# Mutating a minibinder against a YlbF family regulator from Clostridia

Target sequence: MAKDAITMFKEAAAQLQREEAYLALEGTRKKNDEDEALQQLIGDFNLARIDLNSELSKSADKDQDKVNELNVKVNQLYNDIMANQSMAAYNEAKAELESVMNYVNAIINTAVNGGDPMTVEEPQQGGCSGSCASCSGCH

Starting binder: SELIEELREMIEELQEMVDYLLDILENGDENGMSAAEKFEIIDMVMFLQNQIMQLYDMIDELEANQ

This is the structural model for those sequences.
Amino acid sequence: MAKDAITMFKEAAAQLQREEAYLALEGTRKKNDEDEALQQLIGDFNLARIDLNSELSKSADKDQDKVNELNVKVNQLYNDIMANQSMAAYNEAKAELESVMNYVNAIINTAVNGGDPMTVEEPQQGGCSGSCASCSGCH
Amino acid sequence: SELIEELREMIEELQEMVDYLLDILENGDENGMSAAEKFEIIDMVMFLQNQIMQLYDMIDELEANQ
Repeated sequence: MAKDAITMFKEAAAQLQREEAYLALEGTRKKNDEDEALQQLIGDFNLARIDLNSELSKSADKDQDKVNELNVKVNQLYNDIMANQSMAAYNEAKAELESVMNYVNAIINTAVNGGDPMTVEEPQQGGCSGSCASCSGCH
Repeated sequence: SELIEELREMIEELQEMVDYLLDILENGDENGMSAAEKFEIIDMVMFLQNQIMQLYDMIDELEANQ
């Protein structure tokens, strides 16, 4: 007995959870939670931001040099979190899974518009999301 | 003045939002937050902080011109 399309989509989604792109993302999520340096940066950000809030709440009695120092520290911690190796690896793995989902969308959209989904090729990984050097039409 | 008092009330509301977000961040591990979810909270805090600093600059300018 042939399966209907919905059942087949459910099975494909379950298979996706066993594939490299999904497993890599799950691995980076676990690595982020185990990354003590990242957790320290997040904690330091939280403390510095609380200290900044406490100083700002003094209004006219605030120490402007302290406010400036804390604001610089908060911004530096934010940039360090963005650049943390575990966070960067997570963002790269997330982008890879999004590329897989774009491919799935292309397959489905081709089929519903009367094309042959079996002929759909994987979209190029060199999209415009930050590496548009070879894409002259990207603004 | 009434304008300065309104700006201070806006700052207080924004600081309460920041306190709420920082509390979520502090409890993030107990609530199972991923690093990406924590970073989204941090992004929101940075946005609110920029607005708070702009409001303080406006108050400083108004007080200097009194």

All structures and changes in binding described here come from computation, not from experiment.

## Mutant 1

With L22D, I42W and D60Y, the binder ranks far worse than the starting design, which remains the baseline. No reliable complex emerges, so only the old contacts offer clues. Binder L22, in helix 1, lies against target N46, R49 and I50, while binder I42, in helix 2, meets target I42, F45 and Y78. A charge at the first site or a bulky ring at the second could disrupt this packing. Binder D60 has no lasting contact to lose.

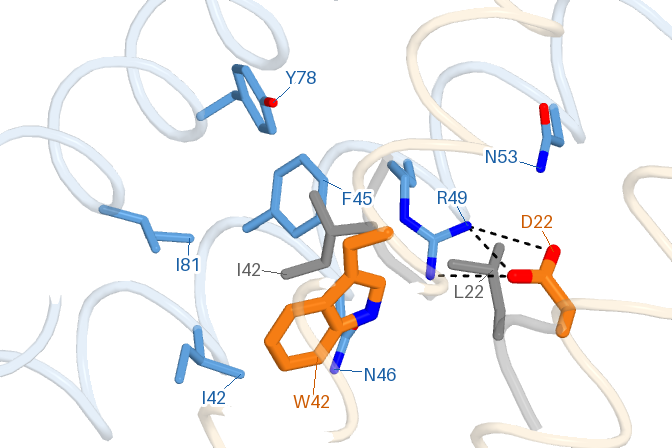
Binder I42W and L22D near target I42, F45, R49 and Y78, with old side chains gray, new ones orange and target residues blue. Dashes in these pictures mark polar contacts in a single prediction; some don't hold up in repeat predictions, and the text doesn't count them.

## Mutant 2

S34P with M46K ranks worse and is dropped. Binder M46, in helix 2, rests among target F45, V74, N75 and Y78. Lysine hydrogen-bonds to N75 but gives up F45 and V74, probably a poor trade on a largely nonpolar patch. Binder loop residue 34 only grazes target D33 either way.

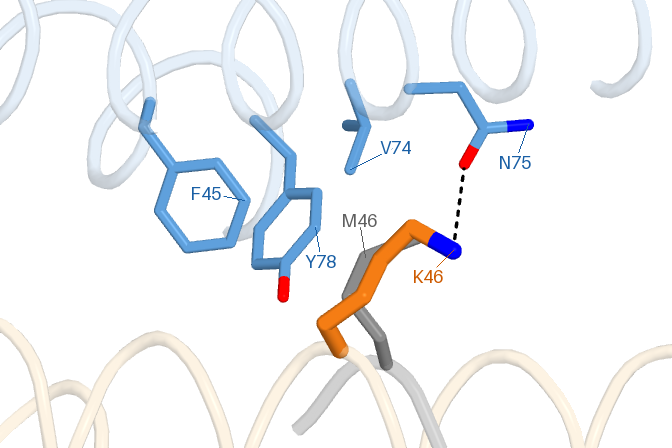
Binder M46K with target F45, V74, N75 and Y78.

## Mutant 3

The pair A35L and A36I, at the start of helix 2, is predicted to bind more weakly than the baseline. Leucine adds target L38 to alanine's contact with N32, and isoleucine stays against target Y90. Nearby, however, binder F39 loses target Y78. The extra bulk may nudge the helix out of place, and neither mutation is kept.

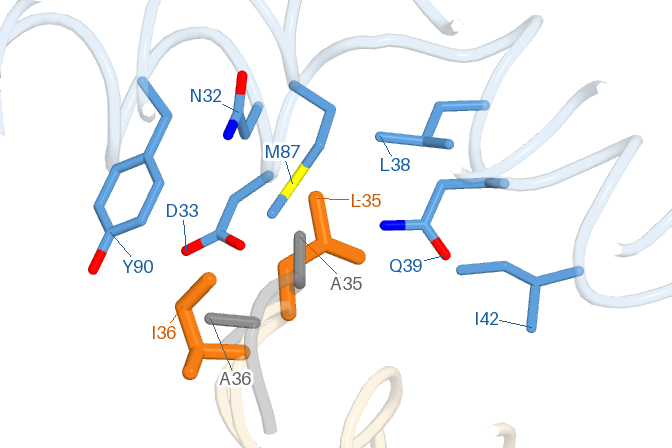
Binder A35L and A36I near target N32, L38 and Y90.

## Mutant 4

V18T, D19R and Y20P, all in helix 1, together rank better and become the baseline. The contacts do little to explain this. Threonine loosens the contact with target R49, arginine gives up a hydrogen bond to target N53 and just brushes S57, and position 20 has no stable contact before or after. Binder L22 does gain target N53. Proline often bends a helix and might reseat this one, but no single mutation can be credited.

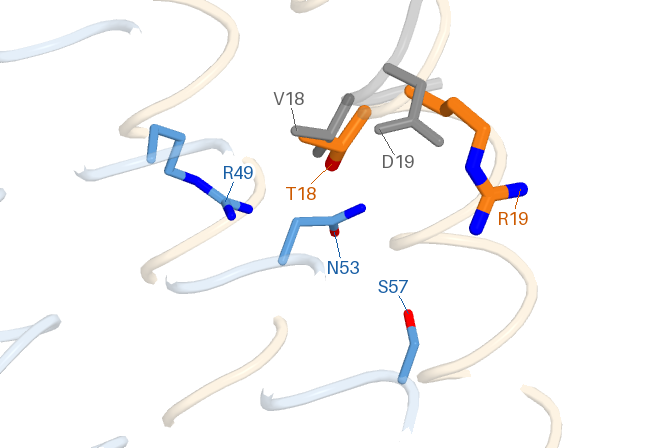
Binder D19R and V18T with target R49, N53 and S57.

## Mutant 5

Combining R8K, I42T and Y56L gives a mutant that ranks worse, so the baseline stands. At binder position 42, the smaller, more polar threonine keeps target F45 but loses I42 and Y78. At binder position 56, leucine hardly reaches the target L56 that tyrosine leans on. These losses seem to outweigh gains that include a hydrogen bond from binder Q15 to target S57. Binder residue 8 stays off the interface.

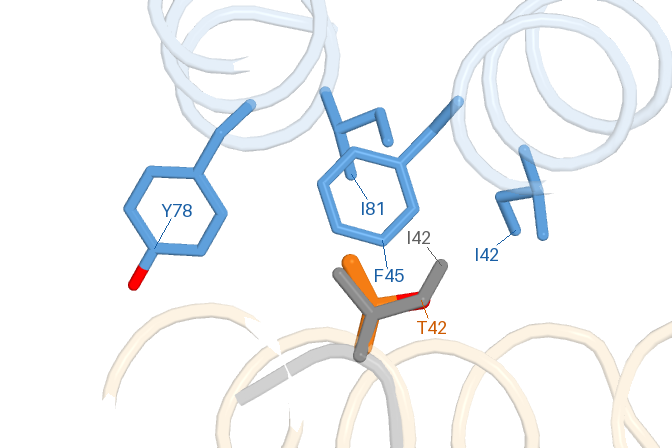
Binder I42T beside target I42, F45, Y78 and I81.

## Mutant 6

Predicted binding weakens with L25M and F39W, and both are discarded. Binder F39, in helix 2, fits against a hydrophobic cluster of target Y78, I81, M82 and M87. Tryptophan retains only M87, suggesting that it is too large to settle there. In helix 1, methionine has less contact with target N46 than leucine does, and binder L22 slips off target R49 and N53.

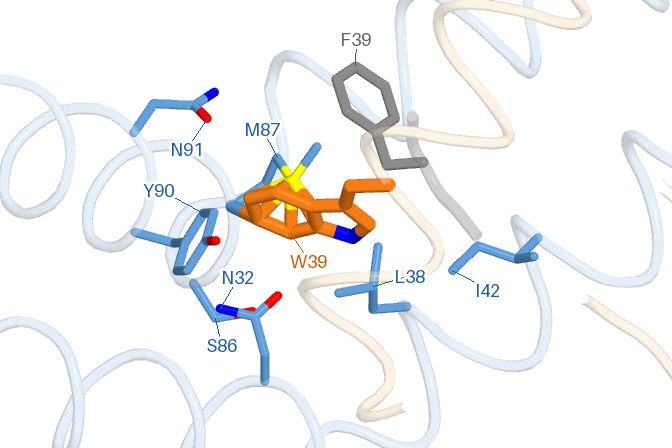
Binder F39W near target L38, I42, M87 and Y90.

## Mutant 7

A36H, I42W and M46V rank far worse as a set, leaving the baseline unchanged. The complex cannot be modelled with confidence. All three replace helix 2 residues that meet target aromatics: Y90 for binder A36, and F45 and Y78 for binder I42 and M46. I42W also appears in mutant 1, which makes crowding by tryptophan a suspect, though it is never tested alone.

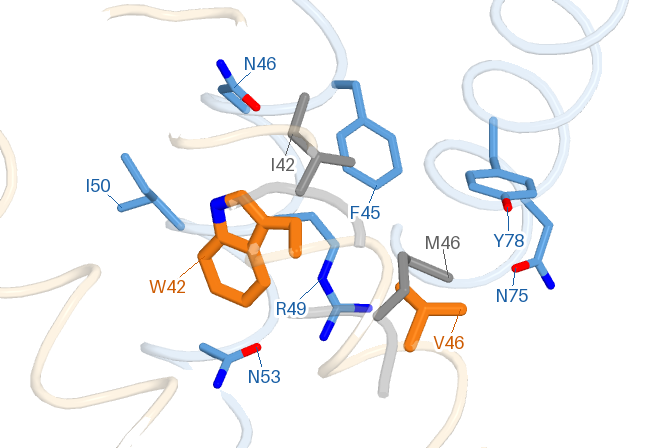
Binder I42W and M46V near target F45, R49, N75 and Y78.

## Mutant 8

The mutant carrying R19I, L25W and F39R ranks worse and is set aside. The binder shifts on the target, with W25 meeting target Q39 and I42 instead of N46, and I19 finding no steady partner. Binder R39 loses target Y78 and I81 while bringing a charge beside M82 and M87. The shift also puts binder D29 near target D33, where the two acids probably repel.

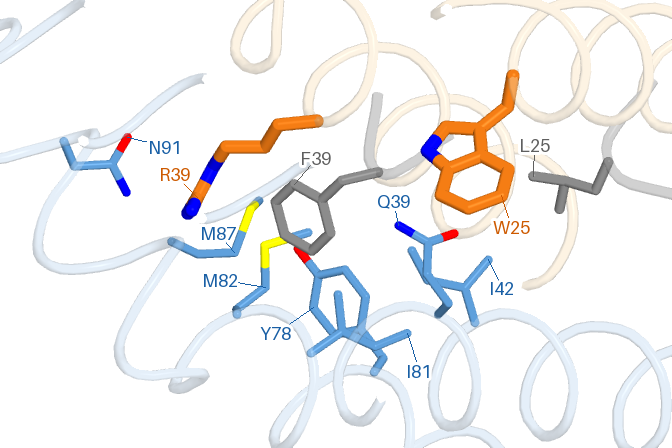
Binder F39R and L25W with target Q39, I42, M82 and M87.

## Mutant 9

F39L, E40R and M46I are predicted to bind more weakly, and the baseline holds. Reversing the charge at binder position 40 removes a salt bridge to target K94. Binder L39 no longer reaches target Y78 or I81, and the shorter, branched I46 loses target V74 and N75. Any of these helix 2 losses could contribute.

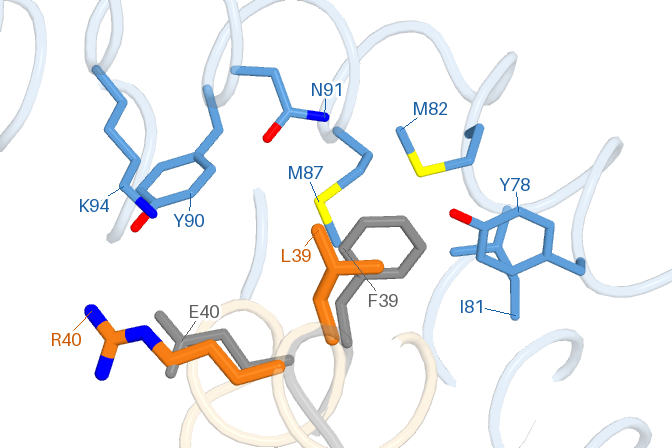
Binder F39L and E40R near target Y78, M82, M87 and K94.

## Mutant 10

With F39M and Q49H, the binder is predicted to bind more tightly, and this mutant is the new baseline. Flexible methionine preserves phenylalanine's hydrophobic contacts. Histidine keeps glutamine's hydrogen bonds to target R49 and N71, while its ring rests against N71 and V74 in place of L52. Binder Q15, in helix 1, also gains hydrogen bonds to target R49 and N53. This richer polar network may explain the gain, despite the loss of binder E40's salt bridge.

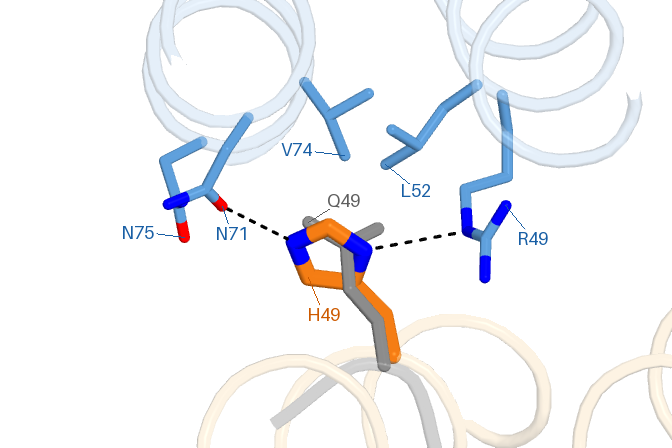
Binder Q49H among target R49, L52, N71 and V74.

## Mutant 11

T18W, S34N and M53Y together rank far worse and are not retained. Binder W18 spreads over target R49, N53 and L56, while binder Q15 loses its hydrogen bonds to R49 and N53. The large ring plausibly displaces a polar partner from a polar site. Little changes at the other positions: binder N34 still skims target D33, and binder Y53 touches target N71 as methionine does.

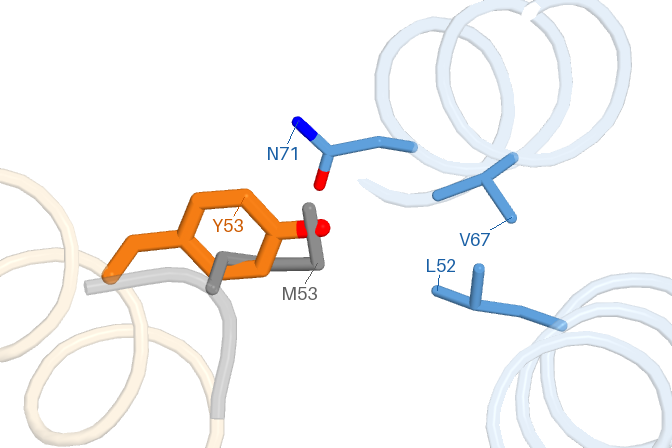
Binder M53Y beside target L52, V67 and N71.

## Mutant 12

L22S, A35D and H49Y leave the ranking about the same, so the baseline is kept. Binder S22 trades leucine's packing for a hydrogen bond to target R49. Binder D35 gains target I42 but sits near the like-charged D33. Binder Y49 loses target N71, adds L52 and L56, and hydrogen-bonds to N53 and the backbone of R49. Binder Q15 swaps its bonds to target R49 and N53 for one to the L56 backbone. Gains and losses may cancel.

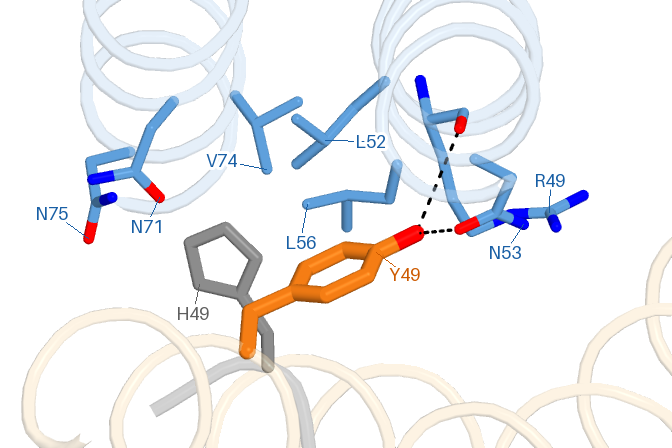
Binder H49Y with target R49, L52, N53, L56 and V74.

## Mutant 13

Predicted binding is essentially unchanged by E26S and M39A, which are not adopted. Binder A39 keeps only target M87 from the hydrophobic cluster. Possibly in compensation, binder S26 hydrogen-bonds to target N46, binder L25 reaches target F45, and binder E40 regains target K94. Filling the cluster is apparently not essential, so lost contacts at position 39 may not fully explain mutants 6, 8 and 9.

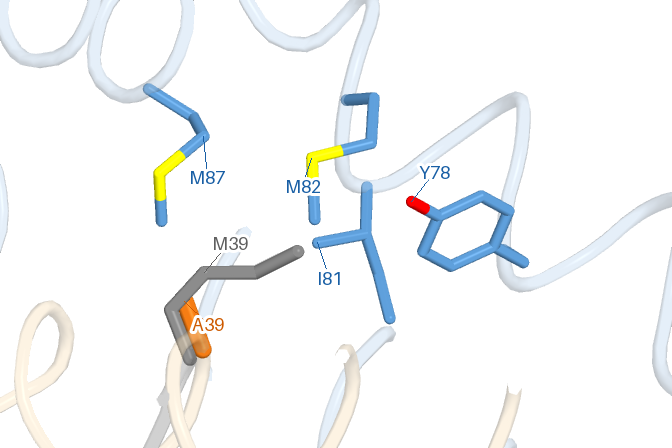
Binder M39A facing target Y78, I81, M82 and M87.

## Mutant 14

Pairing A35R with H49Y ranks far worse, and the baseline stays. Binder R35 looks well connected, hydrogen-bonding to target Q39 and the backbone of N32, D33 and D35. Binder Y49 bonds to target N71 but not R49, and binder Q15 again loses its bonds to target R49 and N53. Because mutant 12 tolerates tyrosine, the cost may come from the arginine or from the ring's different seating.

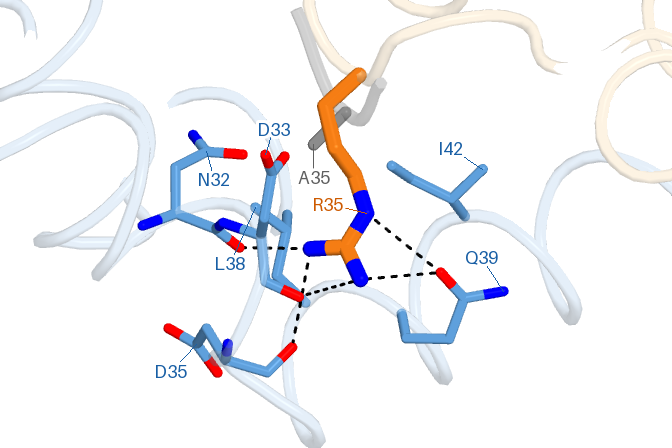
Binder A35R with target N32, D33, D35 and Q39.

## Mutant 15

H49F plus D60A is predicted to bind far more weakly and is rejected. Phenylalanine lies against target R49, L52 and N71, but its side chain cannot make histidine's hydrogen bonds. Binder Q15 loses its bonds to target R49 and N53 too. Binder D60 has only a glancing contact with target Q64, so position 49 is the likelier cause.

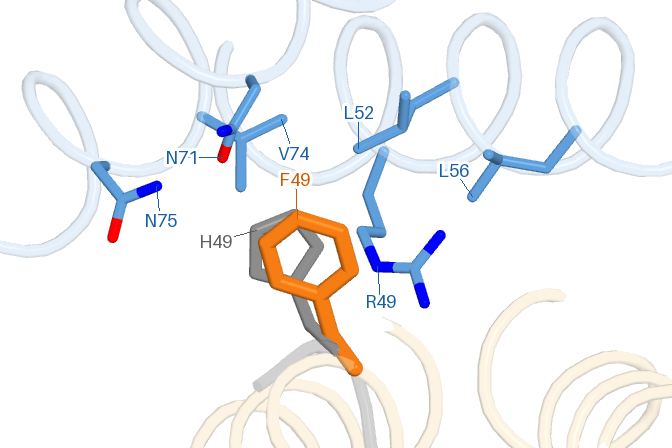
Binder H49F among target R49, L52, N71 and V74.

## Mutant 16

The combination of Q15H, Y56F and D60S ranks worse than the baseline and goes no further. Binder H15 still hydrogen-bonds to target R49 and N53, but misses the N53 backbone, and binder H49 loses its bonds to target R49 and N71. Binder F56 sits more loosely than tyrosine on target L56 and V67, and binder S60 loses touch with target Q64. Positions 15 and 49 appear coupled, perhaps through their shared partner, target R49.

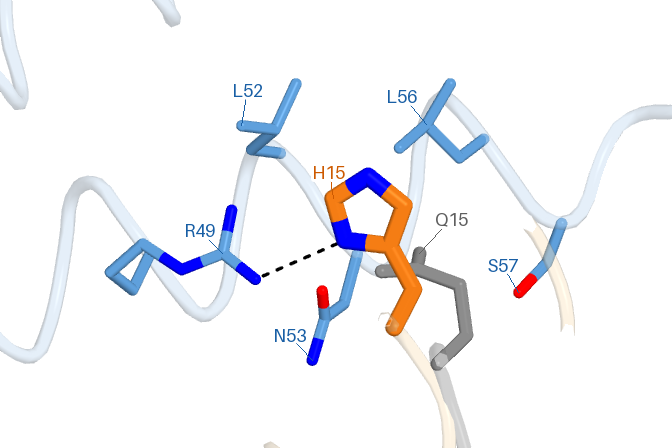
Binder Q15H with target R49, L52, N53 and L56.

## Mutant 17

Q15N with H49N ranks about level with the baseline, which stays in place. Binder N15 gives up target R49 but hydrogen-bonds to N53 and S57. Binder N49 lacks the ring's packing, yet keeps the bonds to target R49 and N71. This suggests that polar groups matter more than bulk at position 49.

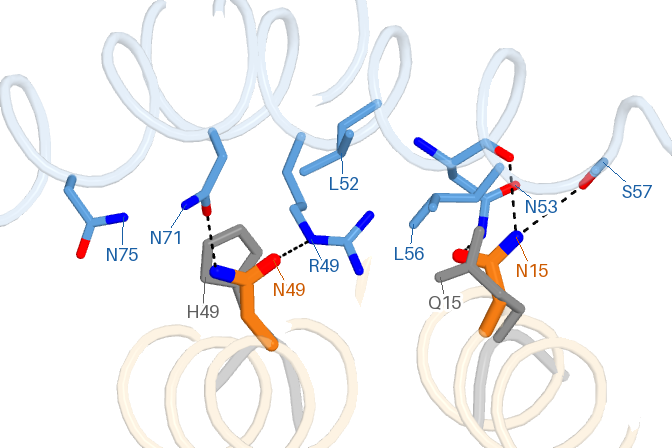
Binder Q15N and H49N with target R49, N53, S57 and N71.

## Mutant 18

R19K, E26G and H49F yield a mutant that ranks far worse and is discarded. Binder K19 loses arginine's hydrogen bond to target S57, and glycine at binder position 26 may loosen helix 1. As in mutant 15, binder F49 makes no hydrogen bonds, and binder Q15 loses its own to target R49 and N53. The same pattern with different accompanying mutations strengthens the case against phenylalanine.

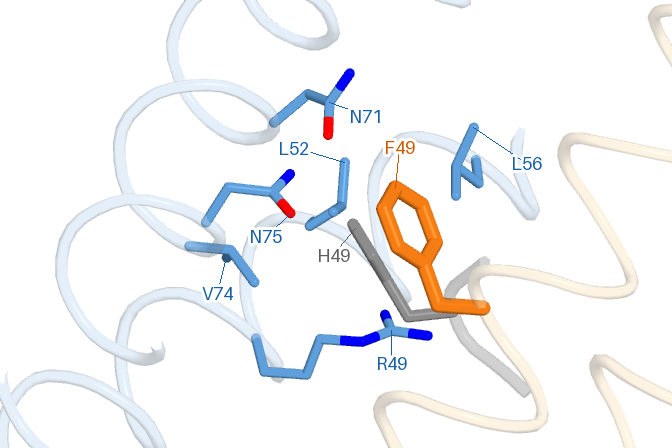
Binder H49F near target R49, L52, L56 and N71.

## Mutant 19

Q15N, A35V and D43E are predicted to bind more tightly, and all three enter the baseline. Binder N15 hydrogen-bonds to target N53 and S57, and binder R19 gains a bond to N53. Binder V35 keeps target N32 and adds the hydrophobic L38 and I42. The longer binder E43 preserves aspartate's hydrogen bond to target Y78 and also lies against that residue, although binder M39 loses it. Each mutation could help, but none is isolated.

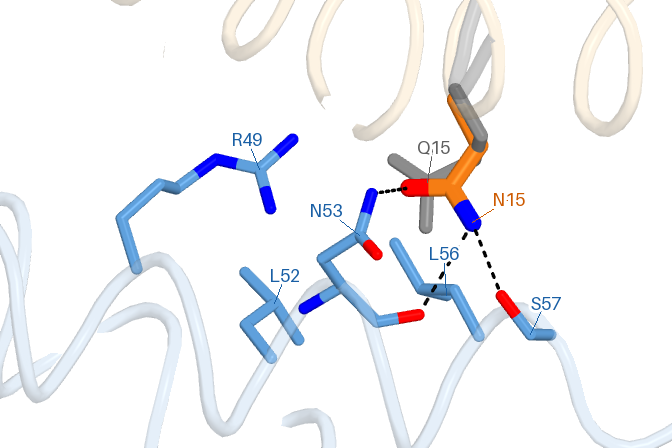
Binder Q15N with target R49, N53, L56 and S57.

## The final design

Mutant 19 is the best design overall, ranking far better than the start, with a confidently predicted interface. It carries Q15N, V18T, D19R, Y20P, A35V, F39M, D43E and Q49H.

Final binder: SELIEELREMIEELNEMTRPLLDILENGDENGMSVAEKMEIIEMVMFLHNQIMQLYDMIDELEANQ

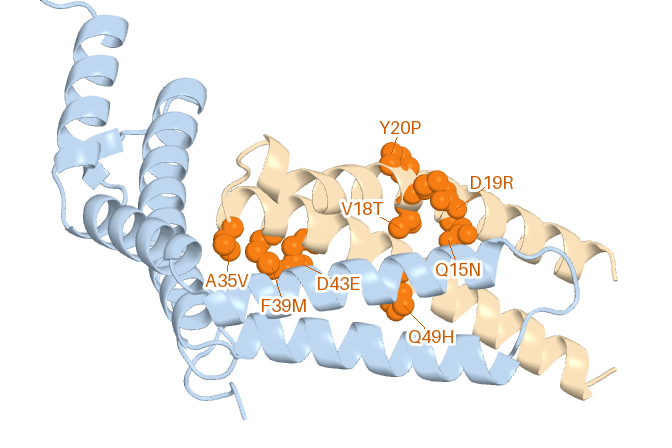
The final complex, with the target pale blue, the binder pale orange and side chains that differ from the start as orange spheres.

## What this target wants

The predictions favor medium-sized nonpolar side chains on the hydrophobic surface around target I42, F45 and Y78. Binder I42, V45 and M46 carry this part of the interface, with M39 against target I81 and M87, although position 39 can tolerate alanine. Small residues suit the start of helix 2, with binder V35 by target L38 and binder A36 by target Y90. An acid at binder position 43 supplies a hydrogen bond to target Y78.

Around target R49, N53, S57 and N71, the predictions favor hydrogen-bonding side chains: histidine or asparagine at binder position 49, asparagine or glutamine at 15, and arginine at 19. Flanking these, binder L22 covers target R49 and I50, and binder Y56 covers target L56 and V67.

The clearest changes to avoid are phenylalanine at binder position 49 and tryptophan at 42. Tryptophan at 18 or 39, lysine or branched residues at 46, and long side chains at 35 also appear only in mutants that rank worse, though always alongside other mutations. Above all, the predictions favor side chains that fit without disturbing their neighbors, since a residue that adds contacts of its own can still cost the interface its existing ones.